Minibinder design against ribosomal protein bS6

The target is small ribosomal subunit protein bS6 from Clostridia.

Target sequence: MDKYEILYIIRCDVEDDRKNAIVEKFENLVGTLGGTVDTLDKWGLKKFAYEIGKQNEGYYVLMNVTCSKEAQAEIDRQMRNDETILRQMIIKK

Starting binder sequence: NREEVKKLLKILKKIFKEAEEKDDKDEAAKKIMKKYGDEIKRILKKLRKDGDPDKYKAFYRLDPDDDPEIMYRVLKRVIEFLNEYLNQ

Computed backbone of the complex, before any changes:
């Protein structure tokens, strides 16, 4: 088990209830994969310095998790395949 | 060279401390990438020989044109990595 920092950006054109569901989805995914969400911080809408996916802003979420290498790789894969996620970044601590 | 790492680390820590005090993370990331991006990449390339390849994955994201918040977080990890190197 190692510590990872996960930052992801949700499309601003999804409704607030959908944004909350997406956050819960990935929080629950960590648990399903045997990990623990140590912190979860919803930064909210933030304007981009550059346009991303034809969007000028996105909803930023920062999670710190403790999980296996395989778990973080699966989280990364699911985020890359989720059309509501504009950008993601995972840093191993 | 440990002296190069010490010098760079001192500069980066100062910029990060000021950014956290002013809540100006995006400007700090842009400033670091503009002034020190090439030096950071050069030093990380020298240091890459050992250790966990998963720790180095994020460093491939060092791009001055990428999102400043992402760059700030990656650079914060660079600082931590350089500290770890010096404490070996």
């Amino acid at each position: 088990m190692d510590k990872y920092e996960i930052l992801y950006i949700i499309r601003c054109d999804v409704e607030d209830d959908r944004k909350n569901a997406i956050v819960e989805k990935f929080e629950n995914l960590v648990g399903t994969l045997g990990g623990t969400v140590d912190t979860l911080d919803k930064w909210g809408l933030k304007k981009f310095a550059y346009e991303i996916g034809k969007q000028n802003e996105g909803y930023y979420v920062l999670m710190n998790v403790t999980c296996s290498k395989e778990a973080q790789a699966e989280i990364d894969r699911q985020m890359r395949n989720d059309e509501t996620i504009l950008r993601q970044m995972i840093i191993k601590k | 060279n440990r002296e190069e790492v010490k010098k760079l680390l001192k500069i980066l820590k100062k910029i990060f401390k000021e950014a956290e005090e002013k809540d100006d993370k995006d400007e700090a990331a842009k400033k670091i990438m503009k002034k020190y991006g090439d030096e950071i990449k050069r030093i990380l390339k020298k240091l890459r020989k050992d250790g966990d390849p998963d720790k180095y994955k994020a460093f491939y994201r060092l791009d001055p044109d990428d999102d400043p918040e992402i760059m700030y977080r990656v650079l914060k990890r660079v600082i931590e990595f350089l500290n770890e190197y010096l404490n070996q």

All structures here, and all verdicts on whether a mutation helps, harms or preserves binding, are computed rather than measured.

Round 1 tests K to I at position 34, in the binder's helix 2, and the binder is predicted to perform like the starting design. Neither side chain keeps a steady contact with the target. Elsewhere, binder D26 loses its salt bridge to target K46, at no evident cost. The starting design remains the template.

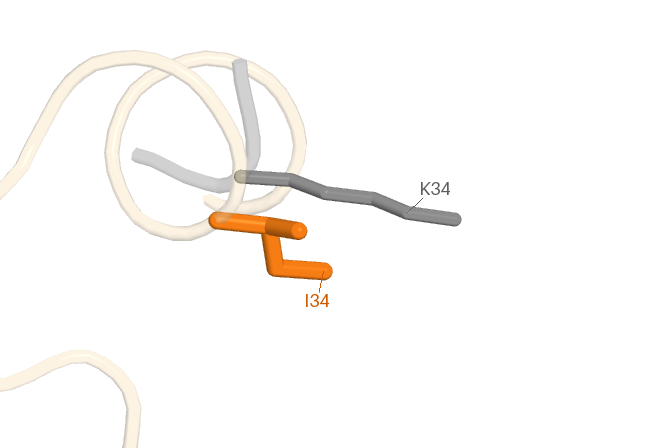
K to I at position 34, with the old side chain gray, the new one orange, and no target residue (otherwise blue) close enough to draw. These views use one predicted model apiece and draw its polar contacts as dashes; the description keeps to bonds found in a majority of the models.

In round 2, the variant with D to P at loop position 67 is predicted to bind the target better. The aspartate hydrogen bonds to and rests against target Y60, whereas the proline lies against target I9 and I52. A nonpolar ring probably suits this hydrophobic patch and may also stiffen the loop. Binder R61 gains a salt bridge to target D76, and binder A58 now touches target M89. This variant becomes the template.

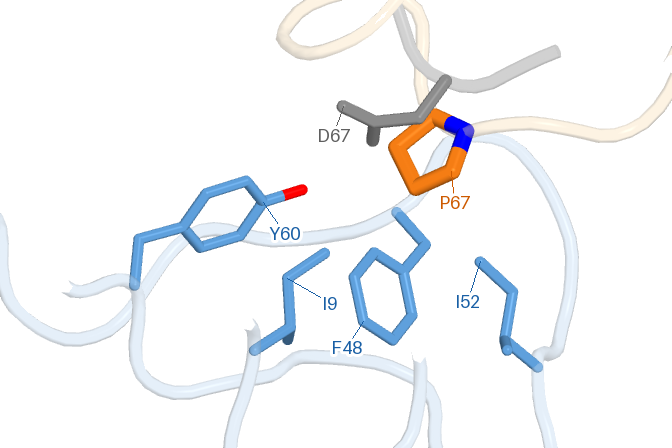
D to P at position 67, with target I9, F48, I52 and Y60.

In round 3, the model says D to V at position 54, in helix 3, greatly weakens the interface. The template's aspartate forms salt bridges with target K69 and K92, and the valine variant has no reliable docked position. Removing a negative charge from between these lysines is the likely cause. The template is unchanged.

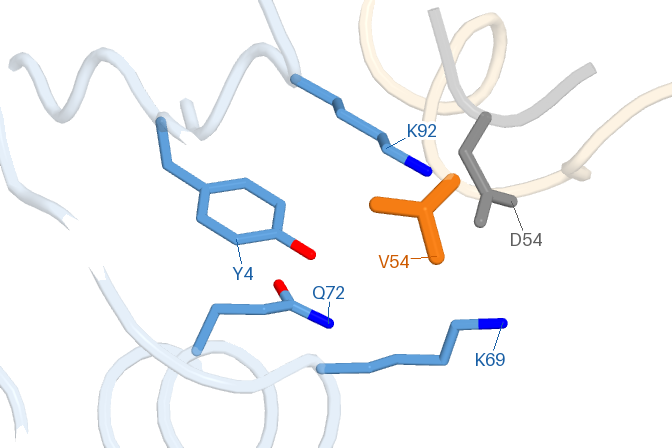
D to V at position 54, with target Y4, K69, Q72 and K92.

Owing to D to Y at position 54 in round 4, the modelled complex weakens sharply. Again the model cannot place the binder with confidence. Tyrosine can hydrogen bond but has no charge to offer target K69 and K92, which points to the same explanation as for valine. D54 stays.

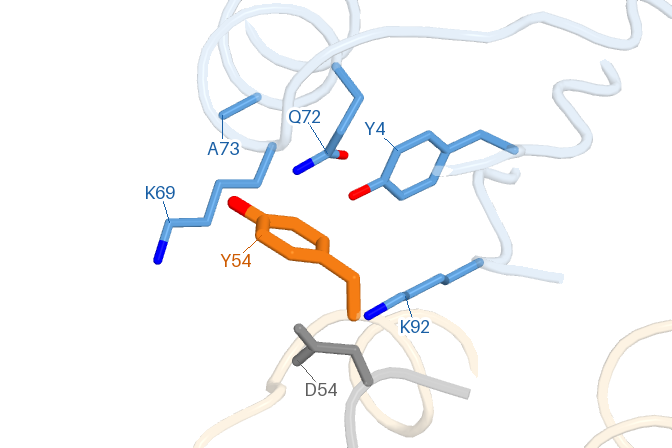
D to Y at position 54, with target Y4, K69, Q72, A73 and K92.

Think of round 5, D to K at loop position 63, as a predicted upgrade to binding. The aspartate only grazes target R87, while the lysine lies against it, bringing like charges together. The longer side chain may pack well enough to offset the repulsion, but the contacts do not clearly explain the gain. K63 joins the template.

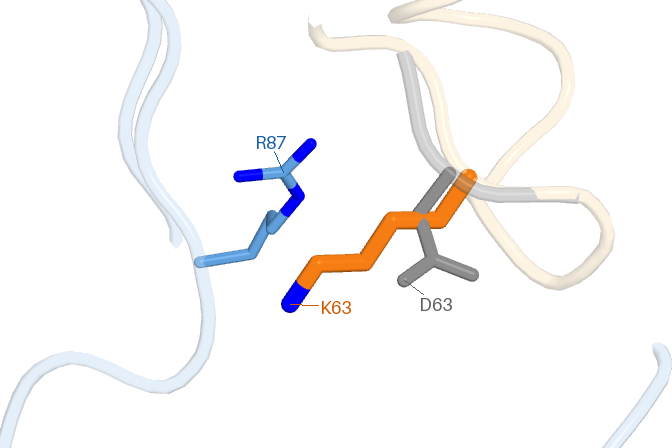
D to K at position 63, with target R87.

Round 6 assesses E to Q at position 69 with R to L at position 73, both in helix 4, and the binder is expected to match the template. Like the glutamate, Q69 touches target K46 and hydrogen bonds to target Y60, though it loses contact with target W43. L73 gives up the arginine's salt bridge to target E5 and meets target L7 instead. Hydrophobic contact may compensate for the lost charge pair, but the two effects cannot be separated. Neither mutation is kept.

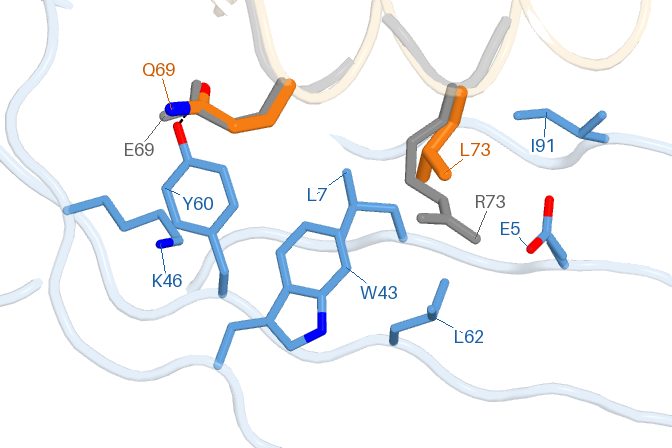
R to L at position 73 and E to Q at position 69, with target E5, L7, W43, K46, Y60, L62 and I91.

In round 7, the variant with L to I at loop position 62 and P to K at position 68, in helix 4, has better predicted binding. Either residue at 62 only brushes target R87 and M89, and neither residue at 68 holds a steady contact. Binder D65 newly touches target Y50, so the effect may be indirect, through the shape of the loop. This round alone cannot credit either mutation, and both enter the template.

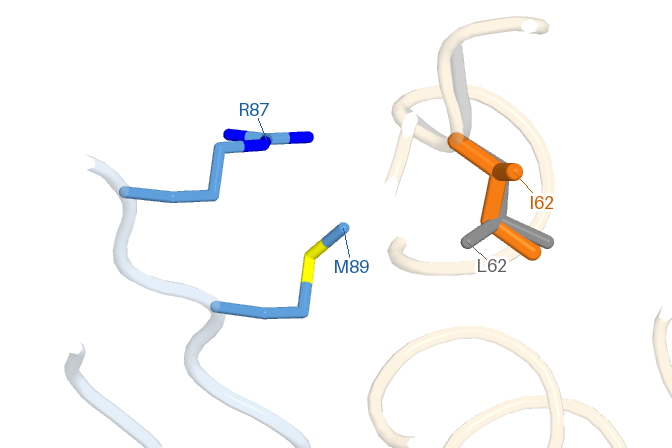
L to I at position 62, with target R87 and M89.

Round 8 applies D to V at position 54 to the updated template, and the model says it weakens the interface. This time the binder docks, with valine against target K69 and K92, but the aspartate's salt bridge to K69 is gone. Nonpolar contact with these lysines seems a poor substitute for charge pairing. D54 is retained.

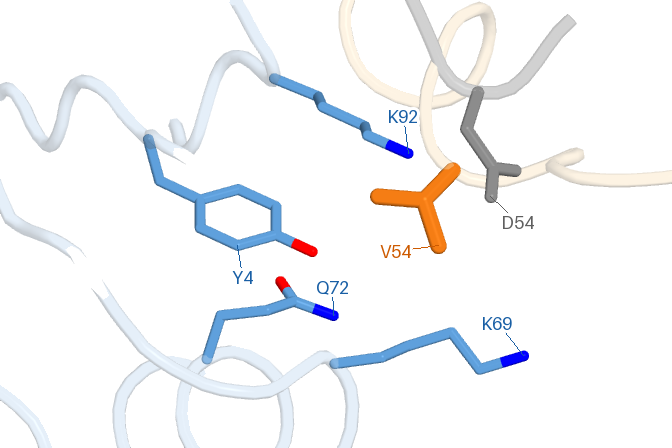
D to V at position 54, with target Y4, K69, Q72 and K92.

With R to K at position 77 in round 9, the computed complex weakens. Both side chains reach from helix 4 to target I91 and K93, but only arginine hydrogen bonds to the backbone of target K92. Since the charge is unchanged, the reach and hydrogen bonding of the guanidinium group probably matter. The template keeps R77.

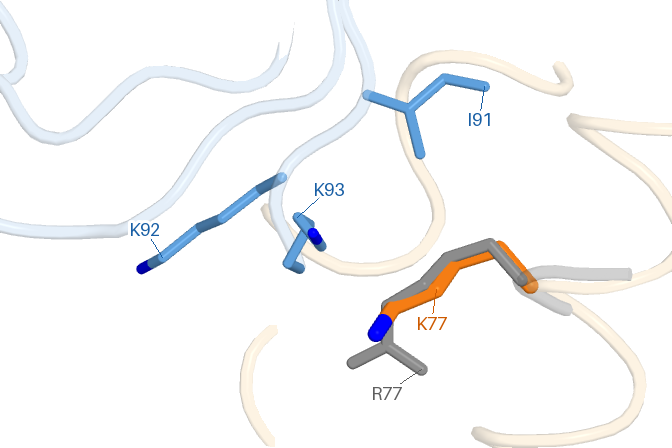
R to K at position 77, with target I91, K92 and K93.

Round 10 combines P to L at position 67 with R to W at position 77, which amounts to a large predicted downgrade. In the template, P67 sits against target F48 and I52, and R77 bonds to the target's backbone at K92. The variant finds no dependable binding arrangement. A looser loop or a bulky ring in place of the arginine could be responsible, and both mutations are dropped.

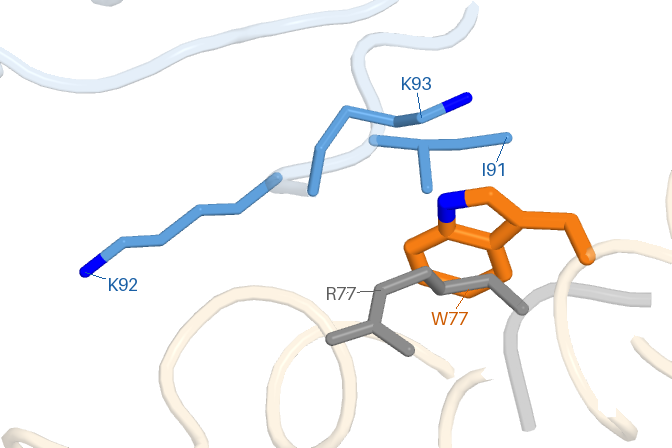
R to W at position 77, with the variant laid onto the earlier design's pose beside target I91, K92 and K93.

Round 11 tries A to M at position 58, in helix 3, and the binder is predicted to underperform the template. Alanine touches target M89, whereas methionine touches target I91 instead. A small side chain may let the helix sit more snugly against this strand. A58 stays.

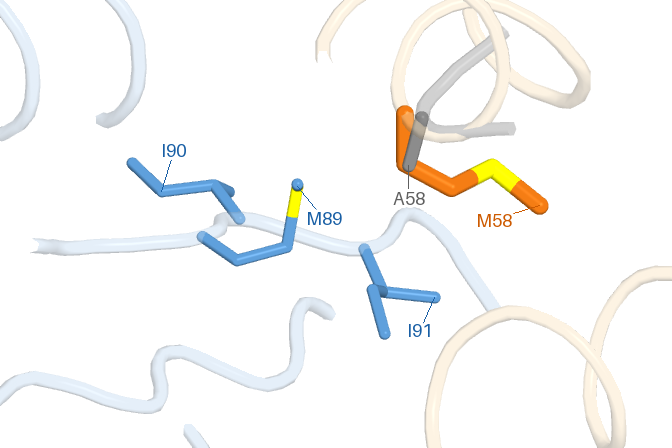
A to M at position 58, with target M89, I90 and I91.

The round 12 variant, K to D at position 31 and D to N at position 52, is expected to bind about as well as the template. Position 31, in helix 2, has no stable target contact either way. In the loop, N52 loses the aspartate's salt bridge and only skims target K92. Binder D54 picks up a salt bridge to that lysine, which may cover the loss. The template does not change.

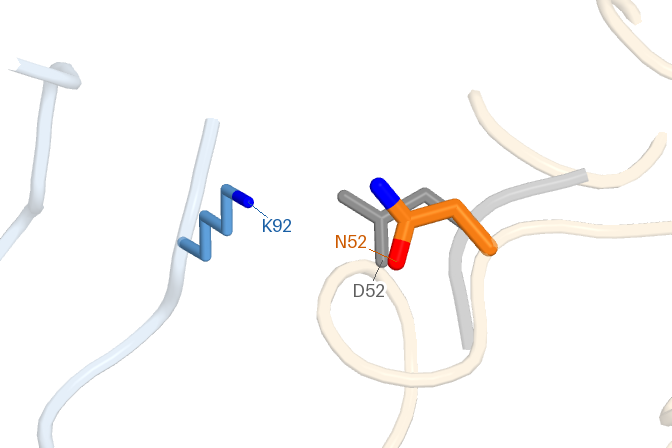
D to N at position 52, with target K92.

For round 13, the model says R to H at position 73 weakens the interface. The salt bridge to target E5 becomes a hydrogen bond, and the ring settles against target L7, W43 and L62. Meanwhile binder R77 loses its hold on target K93 and the K92 backbone. Since leucine is tolerated here alongside Q69, the ring's shape may matter more than the missing salt bridge. R73 is kept.

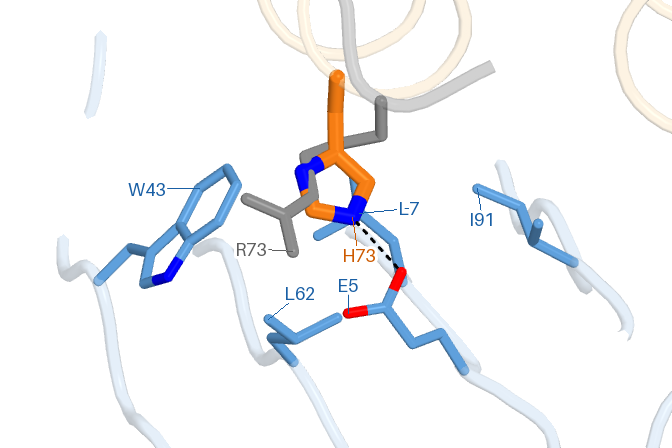
R to H at position 73, with target E5, L7, W43, L62 and I91.

Owing to K to F at position 55 in round 14, the predicted complex becomes much weaker. The lysine, in helix 3, has only slight contact with target K92 and K93, and the phenylalanine has no steady contact. The binder shifts, with its A58 and R61 leaving target M89 and its D52 losing target K92. K55 may help position the helix, and it stays.

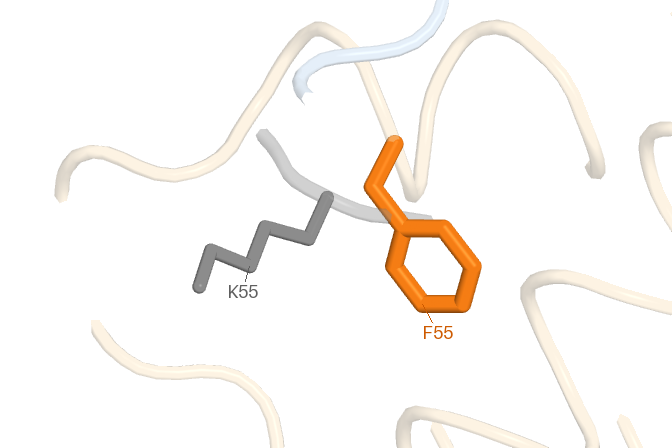
K to F at position 55, with the old binder laid onto the new pose and no target residue close enough to draw.

Think of round 15, I back to L at position 62, as neutral for predicted binding. Both isomers just brush target R87 and M89. This suggests that the gain in round 7 comes mainly from P to K at position 68. The template retains I62.

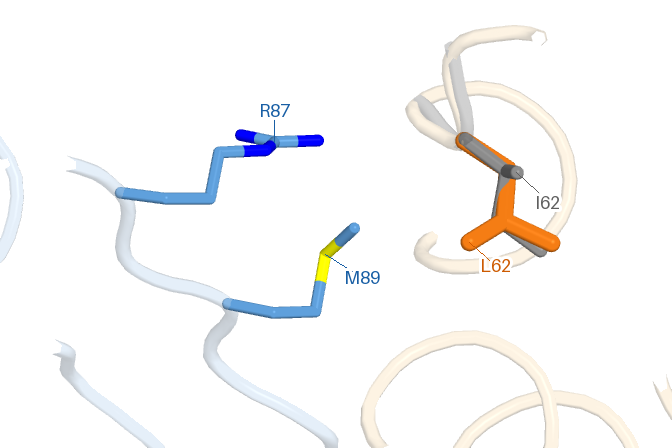
I to L at position 62, with target R87 and M89.

Round 16 assesses K to E at position 55, and the binder is computed to fall far short of the template. Glutamate might seem a natural partner for target K92 and K93, but it makes no lasting contact with them. As with phenylalanine, binder A58 and R61 come off target M89, again suggesting an indirect role for the lysine. The mutation is discarded.

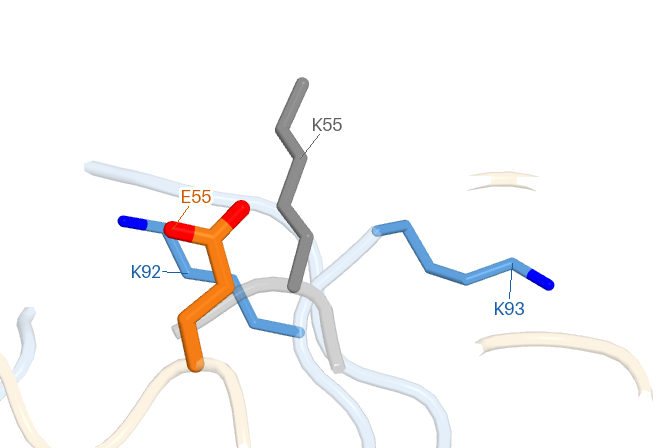
K to E at position 55, with target K92 and K93.

In round 17, the variant with R to Y at position 73 is predicted to bind much worse. Tyrosine replaces the salt bridge to target E5 with a hydrogen bond and lies against target L7, W43, L62 and I91. However, binder R61 loses its salt bridge to target D76, binder V74 leaves target I91, and binder R77 loses its backbone hydrogen bond. As with histidine, a rigid ring seems to gain local contact by displacing its neighbors. R73 stays.

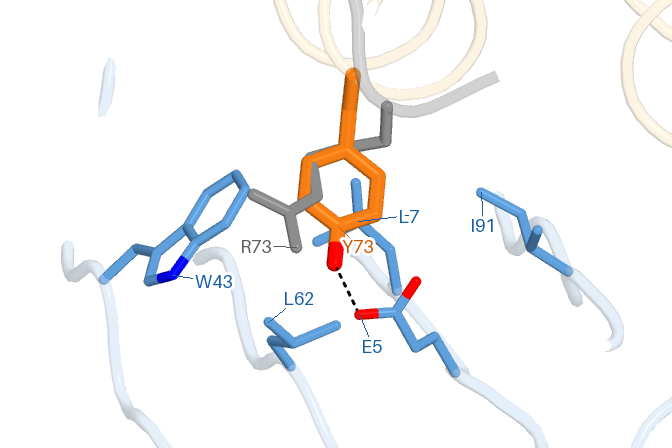
R to Y at position 73, with target E5, L7, W43, L62 and I91.

The best design overall is the round 7 template, carrying L to I at position 62, D to K at 63, D to P at 67 and P to K at 68. Its predicted binding is far better than the starting design's, and its interface is modelled with confidence.

Final binder sequence: NREEVKKLLKILKKIFKEAEEKDDKDEAAKKIMKKYGDEIKRILKKLRKDGDPDKYKAFYRIKPDDPKEIMYRVLKRVIEFLNEYLNQ

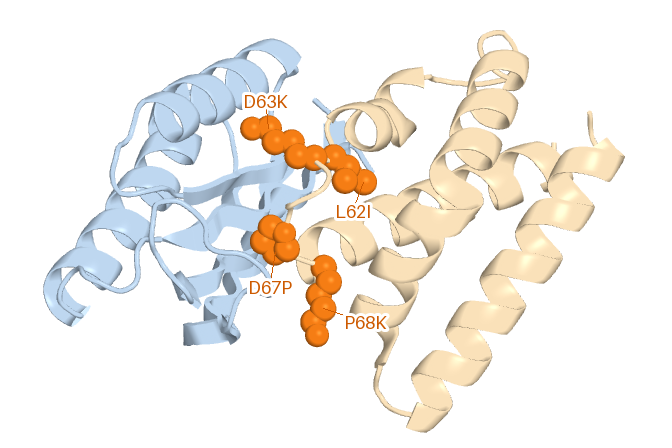
The whole final complex, with the target pale blue, the binder pale orange and the side chains that differ from the start as orange spheres.

The predictions favor a binder that covers the target's hydrophobic strand residues with modest side chains. Binder A58, I70 and V74 gather around target M89, with I70 extending to target L7 and V74 to target I91, while proline at 67 fits target F48 and I52. Around these, the predictions favor aspartate at 54 for target K69, arginine at 77 for the target's K92 backbone, and lysine at 55, 63 and probably 68, for reasons the contacts leave unclear. Binder R61, D66 and R73 pair with target D76, R87 and E5 respectively, and binder E69 hydrogen bonds to target Y60, although R61 and D66 are untested. Positions 31, 34, 52, 62 and 69 appear tolerant of the mutations tried. The changes to avoid, according to the model, are removing the charge at 54, replacing K55 or R77, enlarging A58, and putting an aromatic ring at 73.